# Fitting a minibinder to an IS200-like transposase domain

This site mixes oily side chains with positively charged ones, spread over helices and loops. A binder must shield the oily surface from water while finding partners for the polar groups it covers. The target is the transposase IS200-like domain-containing protein from Spirochaetes bacterium GWB1_27_13, and the binder has 88 residues. All structures and changes in binding here are computed, not measured.

Target sequence: MRQPRELKPGATYHVTATINKFDNIFDPDDIKDMFLRVINEANIKYKFELSNFCIVRNHIEFILKPLKESLSKIMQWILSVFAMRYNHKHEINGHVWYDRFKSRIIETEEEIEASFKLISQRPVEEKLAKKASEYEYCGISLIIKGIFDLIKKPPKNLLELAFNY

Starting binder, the first running best: DDFFDDLFDFDVDDPERFFERLGEYFDPYTQMEEYVPRERKRRFLRLLRELLEEGYDRDEFIDRFAELFYDVFGFWLDEDLLREAFYR

Here is the predicted structure of the unmutated complex.
């Protein structure tokens, strides 16, 4: 029996989802662009705050706070819409995601900062960039450019952290 | 009972009606008109009819219904949302 997700009204979550077979389907820019468009559409459709994200190699990560709809509803839309579009583009019927998304509640300023750092450093860890600030498909890029349509403007401590990468 | 009784009274030859009804509860399925071939949707409904005929209890059915979506369309139906719909 699969255990229910831990959900708490008003919570912020660190969310991850991994591609089936750990395939690096996100290496091409057009596929990352596809996923980013799905995130932007979700941002129009649902009420949530996105504090950071990354789209790297074989997985995605978010810092996401639902404001109206549940985390499950938001994430089901994002993951299923991406999967449908990916399969359509490649004319396949394959399994896109490895498993259901994983999430954990992050509550304290320390936890949020730690998650923010982890997500921001993924492109460096995955050898996609030498500095976190140089990777376009991460929340850091939008923060540095001052683009807050998708990403919520961070508090001062996270803003300063973003500019020190 | 009444939501799924209505939903599962479907016609394999009119799959758009099924997914329109499903989309009233599970938002992403309005995207299936654009991105999923009609024959794939019909295949799903044929397999769903077979699954309904097996007579699984509700909890097992929910797991197998989610698996069927994954097998046919490549993504997981969220079990928490599905249980909510079945047990409301």
């Amino acid at each position: 029996m699969r255990q229910p997700r831990e959900l708490k009204p008003g919570a912020t979550y660190h969310v991850t989802a991994t591609i089936n077979k750990f395939d690096n389907i996100f290496d091409p820019d057009d596929i990352k662009d596809m996923f980013l468009r799905v995130i932007n559409e979700a941002n129009i459709k649902y009420k949530f705050e996105l504090s950071n994200f990354c789209i790297v190699r074989n997985h995605i990560e978010f810092i996401l706070k639902p404001l109206k709809e549940s985390l499950s509803k938001i994430m089901q839309w994002i993951l299923s819409v991406f999967a449908m579009r990916y399969n359509h583009k490649h004319e396949i019927n394959g399994h896109v995601w490895y498993d259901r998304f994983k999430s954990r509640i992050i509550e304290t300023e320390e936890e949020i900062e730690a998650s923010f750092k982890l997500i921001s450093q993924r492109p460096v860890e995955e050898k996609l960039a030498k500095k976190a600030s140089e990777y376009e498909y991460c929340g850091i890029s939008l923060i540095i450019k001052g683009i807050f349509d998708l990403i919520k403007k961070p508090p001062k401590n996270l803003l300063e952290l973003a500019f020190n990468y | 009972d009444d939501f799924f009784d209505d939903l599962f009274d479907f016609d394999v030859d009119d799959p758009e009606r099924f997914f329109e009804r499903l989309g009233e509860y599970f938002d992403p399925y309005t995207q299936m008109e654009e991105y999923v071939p009609r024959e794939r949707k019909r295949r799903f409904l044929r397999l769903l009819r077979e699954l309904l005929e097996e007579g699984y209890d509700r909890d097992e059915f929910i797991d197998r219904f989610a698996e069927l979506f994954y097998d046919v369309f490549g993504f997981w139906l969220d079990e928490d949302l599905l249980r909510e719909a079945f047990y409301r």

Mutations are always in the binder, and are carried forward only where stated.

## Trial 1

Problem: Binder loop residue F75 rests against target S80, A83 and M84, while E79 in helix 6 forms salt bridges with target R2 and R100. What do F75V and E79Y do to binding?

Solution: They weaken predicted binding. V75 misses target A83, and Y79 touches both arginines without pairing their charges. Either reduced packing or lost charge could be responsible.

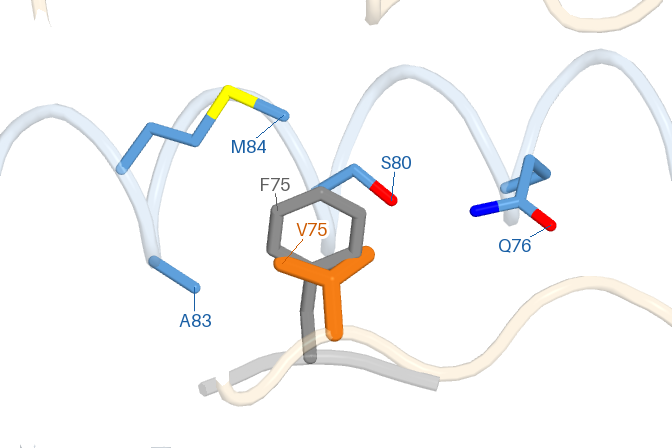
F75V near target S80, A83 and M84, with the old side chain gray, the new one orange and target residues blue. Each close-up shows one of several predicted models, with close polar atoms joined by dashes; the text follows the consensus of the predictions, so the two can differ.

## Trial 2

Problem: Binder loop residue L77 grazes target Q76, and L81 in helix 6 lies against target S72, K73 and Q76. Make a call on L77R with L81V: keep, cut or indifferent?

Solution: Cut; modelled binding worsens. R77 still only grazes target Q76, and V81 retains just target S72. Valine may be too short to span this patch, though the arginine could also contribute.

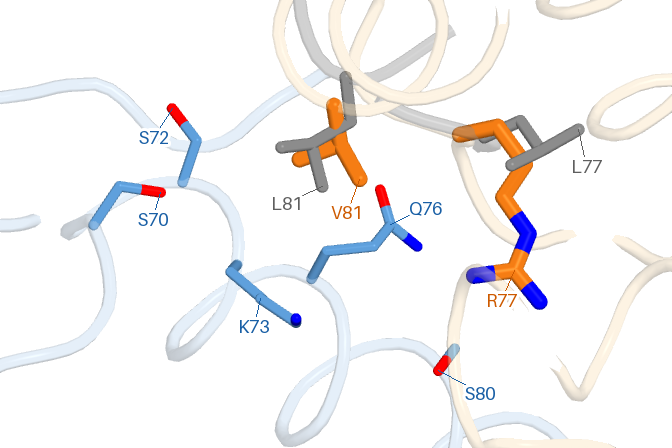
L81V and L77R near target S72, K73 and Q76.

## Trial 3

Problem: Y70 in binder helix 5 hydrogen-bonds to target H95 and the W97 backbone. Binder loop residue W76 covers target D99 and R100. Are Y70K and W76Q a good or bad idea for binding?

Solution: A bad idea; predicted binding drops sharply. K70 touches target H95 but trades both hydrogen bonds for one to the target Y98 backbone, and Q76 only skims the surface. The two aromatic side chains probably supply packing that flexible polar ones cannot.

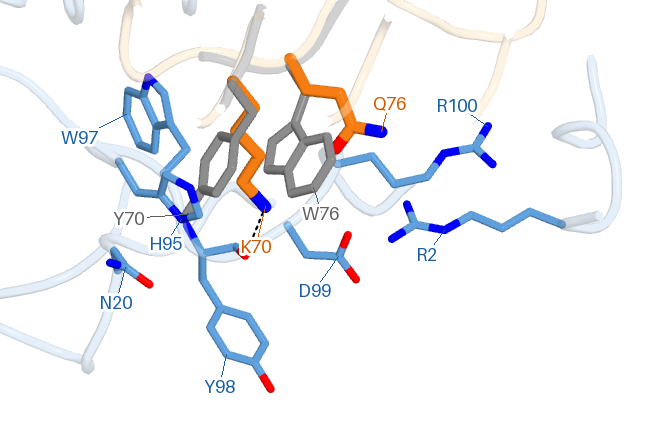
Y70K and W76Q near target H95, W97, Y98, D99 and R100.

## Trial 4

Problem: A66 in binder helix 5 lightly contacts target R100, and loop residue L77 brushes target Q76. Do A66L and L77R leave binding better or worse than the running best?

Solution: Far worse in the prediction, which yields no reliable placement of the binder. Crowding by leucine or repulsion between arginines is conceivable, but neither can be checked against contacts.

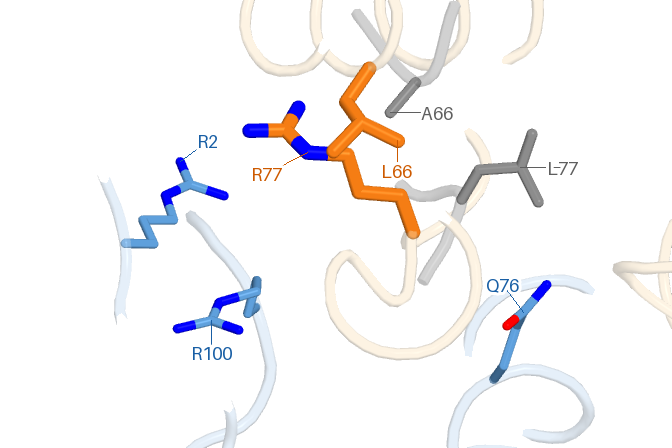
L77R and A66L near target R2, Q76 and R100.

## Trial 5

Problem: In binder helix 3, M32 touches target M84, and Y35 lies across target M84, R85 and H88. Suppose M32R and Y35M are present. Does the binder become poorer?

Solution: Yes, it is predicted to be poorer. R32 finds no lasting partner, M35 misses target R85, and binder D27 loses its hydrogen bond and salt bridge. New contacts at binder F4 and Y25 suggest that disturbing this hydrophobic patch shifts the whole fit.

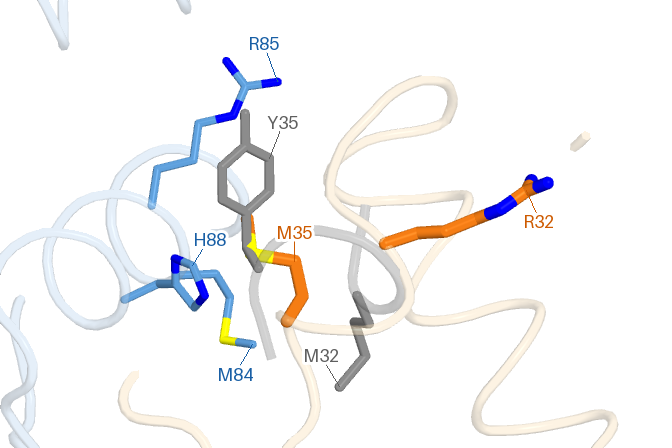
Y35M and M32R near target M84, R85 and H88.

## Trial 6

Problem: Besides its packing, binder Y35 makes a backbone hydrogen bond to target H88. F61 in binder helix 5 has no consistent target contact. Does the variant with Y35F and F61L hold on as well as before?

Solution: No, it is expected to hold less well. F35 keeps all three packing partners but loses the hydrogen bond. The ring may sit differently without its hydroxyl, or L61 may alter the binder's own packing.

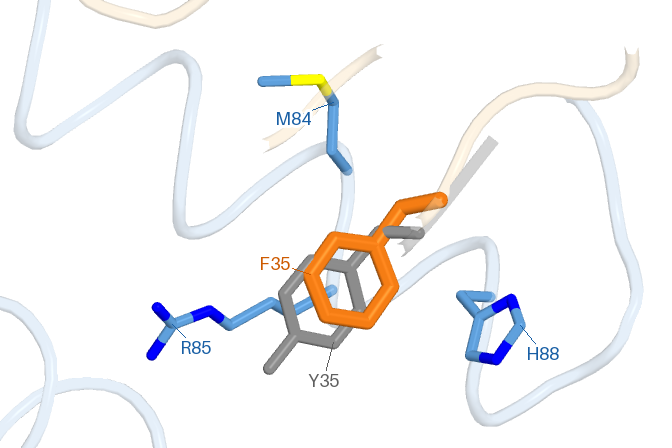
Y35F near target M84, R85 and H88.

## Trial 7

Problem: Binder Y35 in helix 3 and F75 in a loop both press on target M84. What do Y35F and F75A do to binding?

Solution: They greatly weaken predicted binding, leaving the bound arrangement uncertain. Y35F costs less alongside F61L in trial 6, which points toward loss of the F75 ring, although F75A is not tested alone.

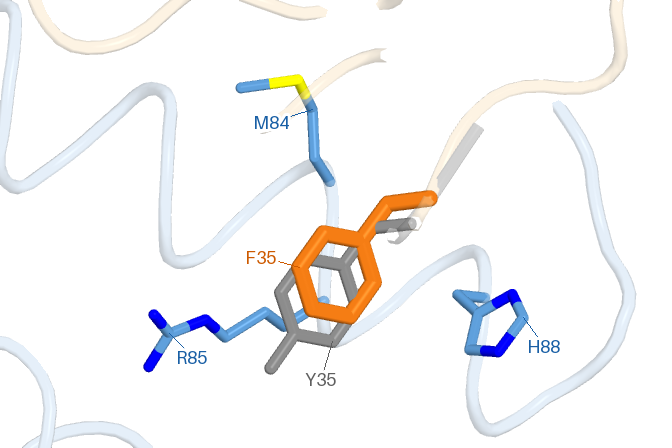
Y35F beside target M84, R85 and H88.

## Trial 8

Problem: D27 in binder helix 3 hydrogen-bonds to target Y46 and pairs with target K73. Binder loop residue G74 bonds backbone to backbone with target V96. Keep, cut or indifferent on D27N with G74H?

Solution: Cut; computed binding is much worse, with no dependable structure of the complex. Asparagine cannot form a salt bridge, and histidine may not tolerate the backbone shape glycine allows. Either could explain the loss.

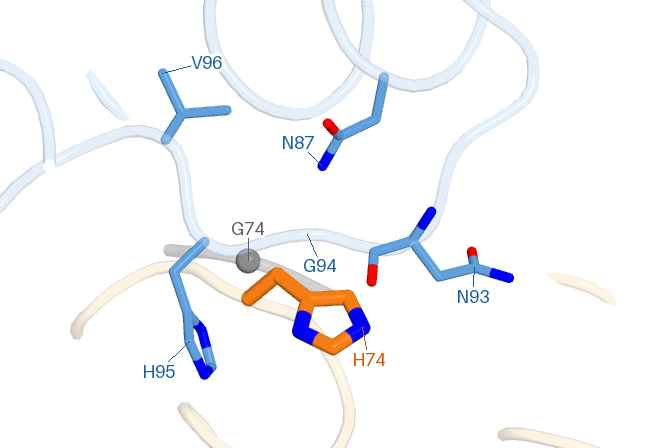
G74H near target N87, N93, H95 and V96.

## Trial 9

Problem: Y35 in binder helix 3 spans target M84, R85 and H88, while D71 in helix 5 grazes target H95. Y35I with D71N: good idea or bad?

Solution: Bad; predicted affinity falls. N71 gains a backbone hydrogen bond to target H95, but I35 reaches only target H88, and binder Q31 lets go of target V81 and R85. Branched isoleucine seems a poor substitute for a flat ring, though its effect is not isolated.

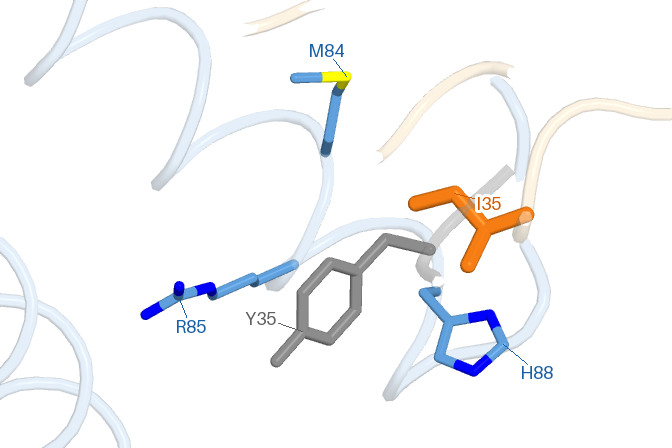
Y35I near target M84, R85 and H88.

## Trial 10

Problem: P28 in binder helix 3 sits against target W77 and S80, and loop residue F75 against target S80, A83 and M84. Do P28E and F75S leave binding better or worse than the running best?

Solution: Much worse, by prediction, and the binder's position is unresolved. Adding a charge and removing a ring may both be costly on this largely nonpolar surface.

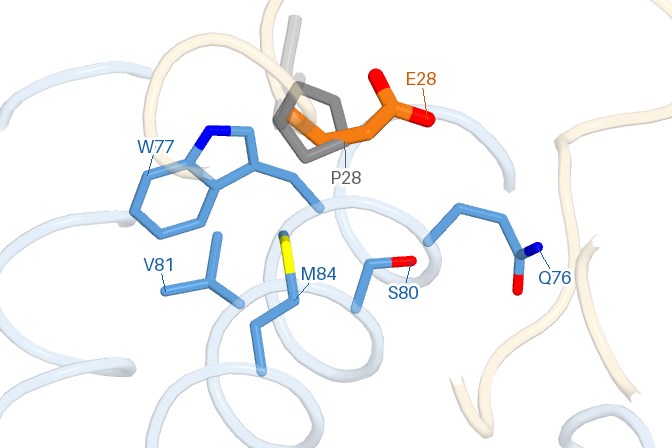
P28E near target W77, S80 and M84.

## Trial 11

Problem: F73 in binder helix 5 just reaches target N87, and D80 in helix 6 forms a salt bridge with target R5. Suppose F73M and D80L are present. Is the binder poorer?

Solution: Yes, modelled binding is poorer. M73 remains a marginal contact, while L80 exchanges the salt bridge for packing against target L7. That exchange may be unfavorable, or the binder's fold may miss the F73 ring.

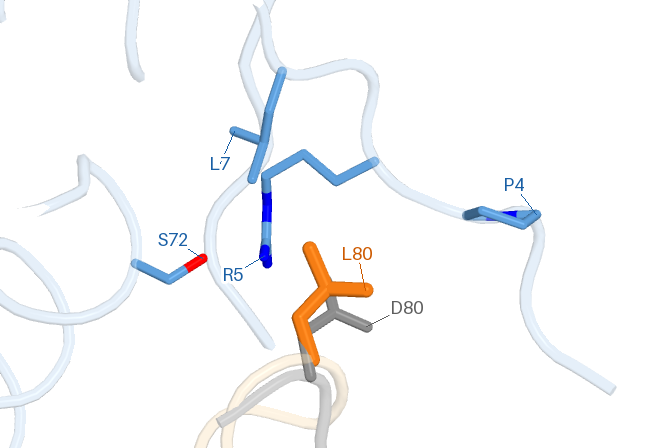
D80L near target P4, R5 and L7.

## Trial 12

Problem: P28 in binder helix 3 contacts target W77 and S80, and R40 in helix 4 hydrogen-bonds to target N93. Does the variant with P28S and R40V hold on as well as before?

Solution: Yes, and it is predicted to hold even better, so both mutations enter the running best. S28 stays against target W77 and hydrogen-bonds to target S80, while V40 touches target N93 without bonding. Binder G74 adds a backbone hydrogen bond to target W97. Serine's small hydroxyl plausibly suits this spot, but the gain belongs to the pair.

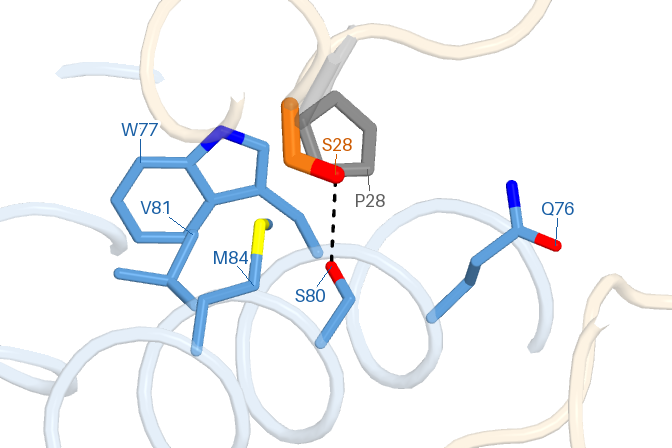
P28S near target W77, S80 and V81.

## Trial 13

Problem: In binder helix 3, Q31 touches target V81 and M84 and hydrogen-bonds to target R85, while M32 leans on target M84. What do Q31E and M32A do to binding?

Solution: They weaken predicted binding severely. E31 forms a salt bridge with target R85, but A32 hardly reaches target M84. The new charge pair may not repay the lost packing and the cost of stripping water from glutamate.

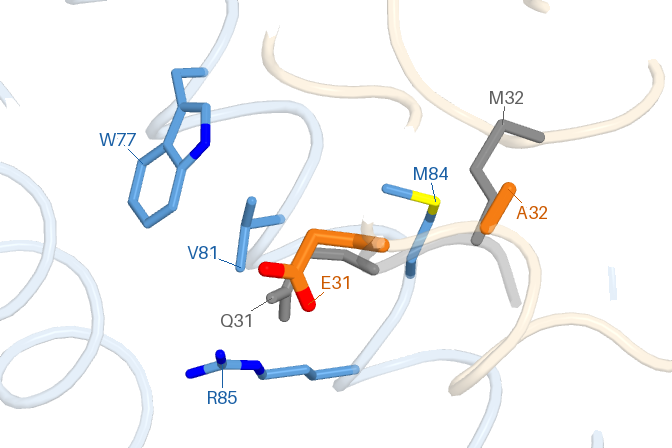
Q31E and M32A near target V81, M84 and R85.

## Trial 14

Problem: Binder loop residue L77 brushes target Q76, and Y87 in binder helix 6 has no regular target partner. What is the call on L77M with Y87F: keep, cut or indifferent?

Solution: Keep; computed binding improves, and both mutations join the running best. M77 still only brushes target Q76, F87 gains no partner, and binder V40 loses contact with target N93. The contacts do not explain the gain.

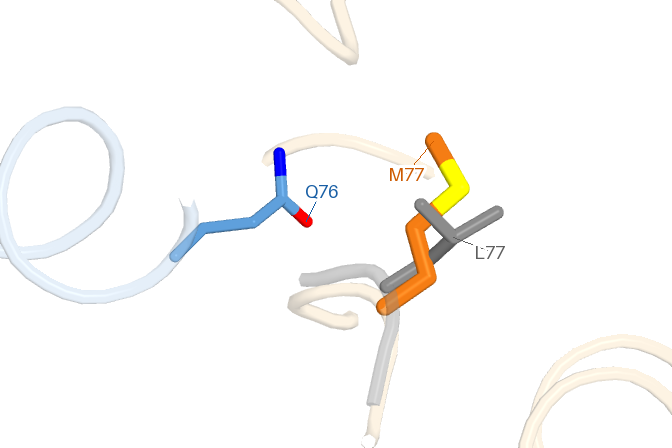
L77M near target Q76.

## Trial 15

Problem: Neither D6 in binder helix 1 nor Y29 in helix 3 consistently touches the target. Are D6E and Y29F a good or bad idea for binding?

Solution: A bad idea; predicted binding drops. Neither new side chain engages the target. Binder D27 gains a salt bridge with target K45, and binder D63 loses packing against target M1. These indirect shifts leave the cause unclear.

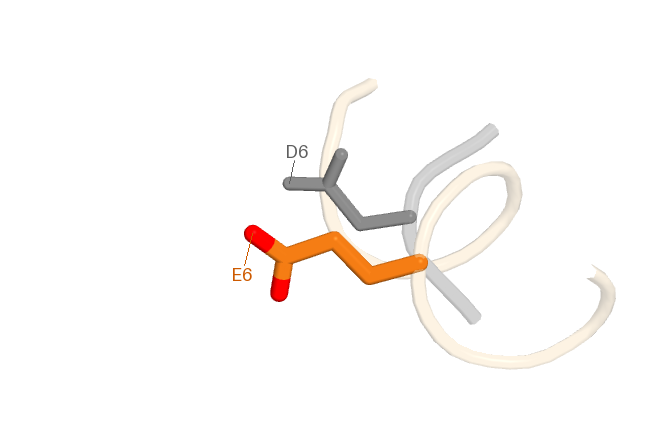
D6E, with no target residue close enough to be drawn.

## What this target wants

The overall best comes from trial 14. It carries P28S, R40V, L77M and Y87F, has a confidently modelled interface, and is predicted to bind far better than the start.

Final binder: DDFFDDLFDFDVDDPERFFERLGEYFDSYTQMEEYVPREVKRRFLRLLRELLEEGYDRDEFIDRFAELFYDVFGFWMDEDLLREAFFR

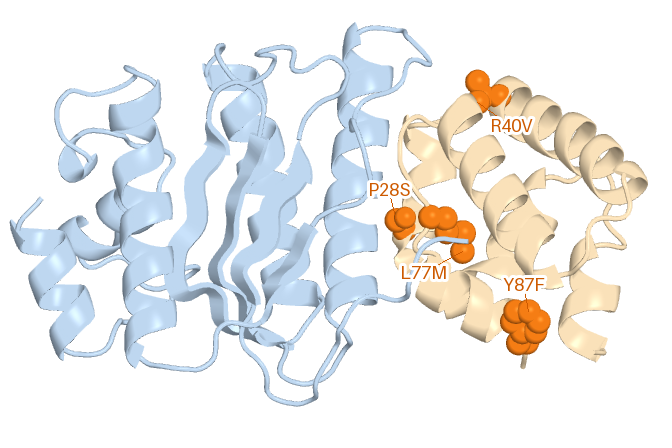
The final complex, with the target pale blue, the binder pale orange and side chains that differ from the start as orange spheres.

Mutations are tested in pairs, so preferences at single positions are inferences. The predictions favor hydrophobic cover for target M84 from binder M32, Y35, V36 and F75. Beside that patch they favor well-matched polar groups: acidic D27 for target Y46 and K73, small S28 for target S80, and neutral Q31 for target R85.

Along the target loop from H95 to R100, they favor aromatic binder residues at 70 and 76, with glycine at 74 pairing backbone to backbone. Acidic binder residues at 78 to 80 complement target R2, R5 and R100, and leucine at 81 meets target S72.

The predictions argue against shrinking the hydrophobic contacts, replacing the interface aromatics, neutralizing the binder's acids at 27, 79 and 80, or adding charge at 28, 31 and 32.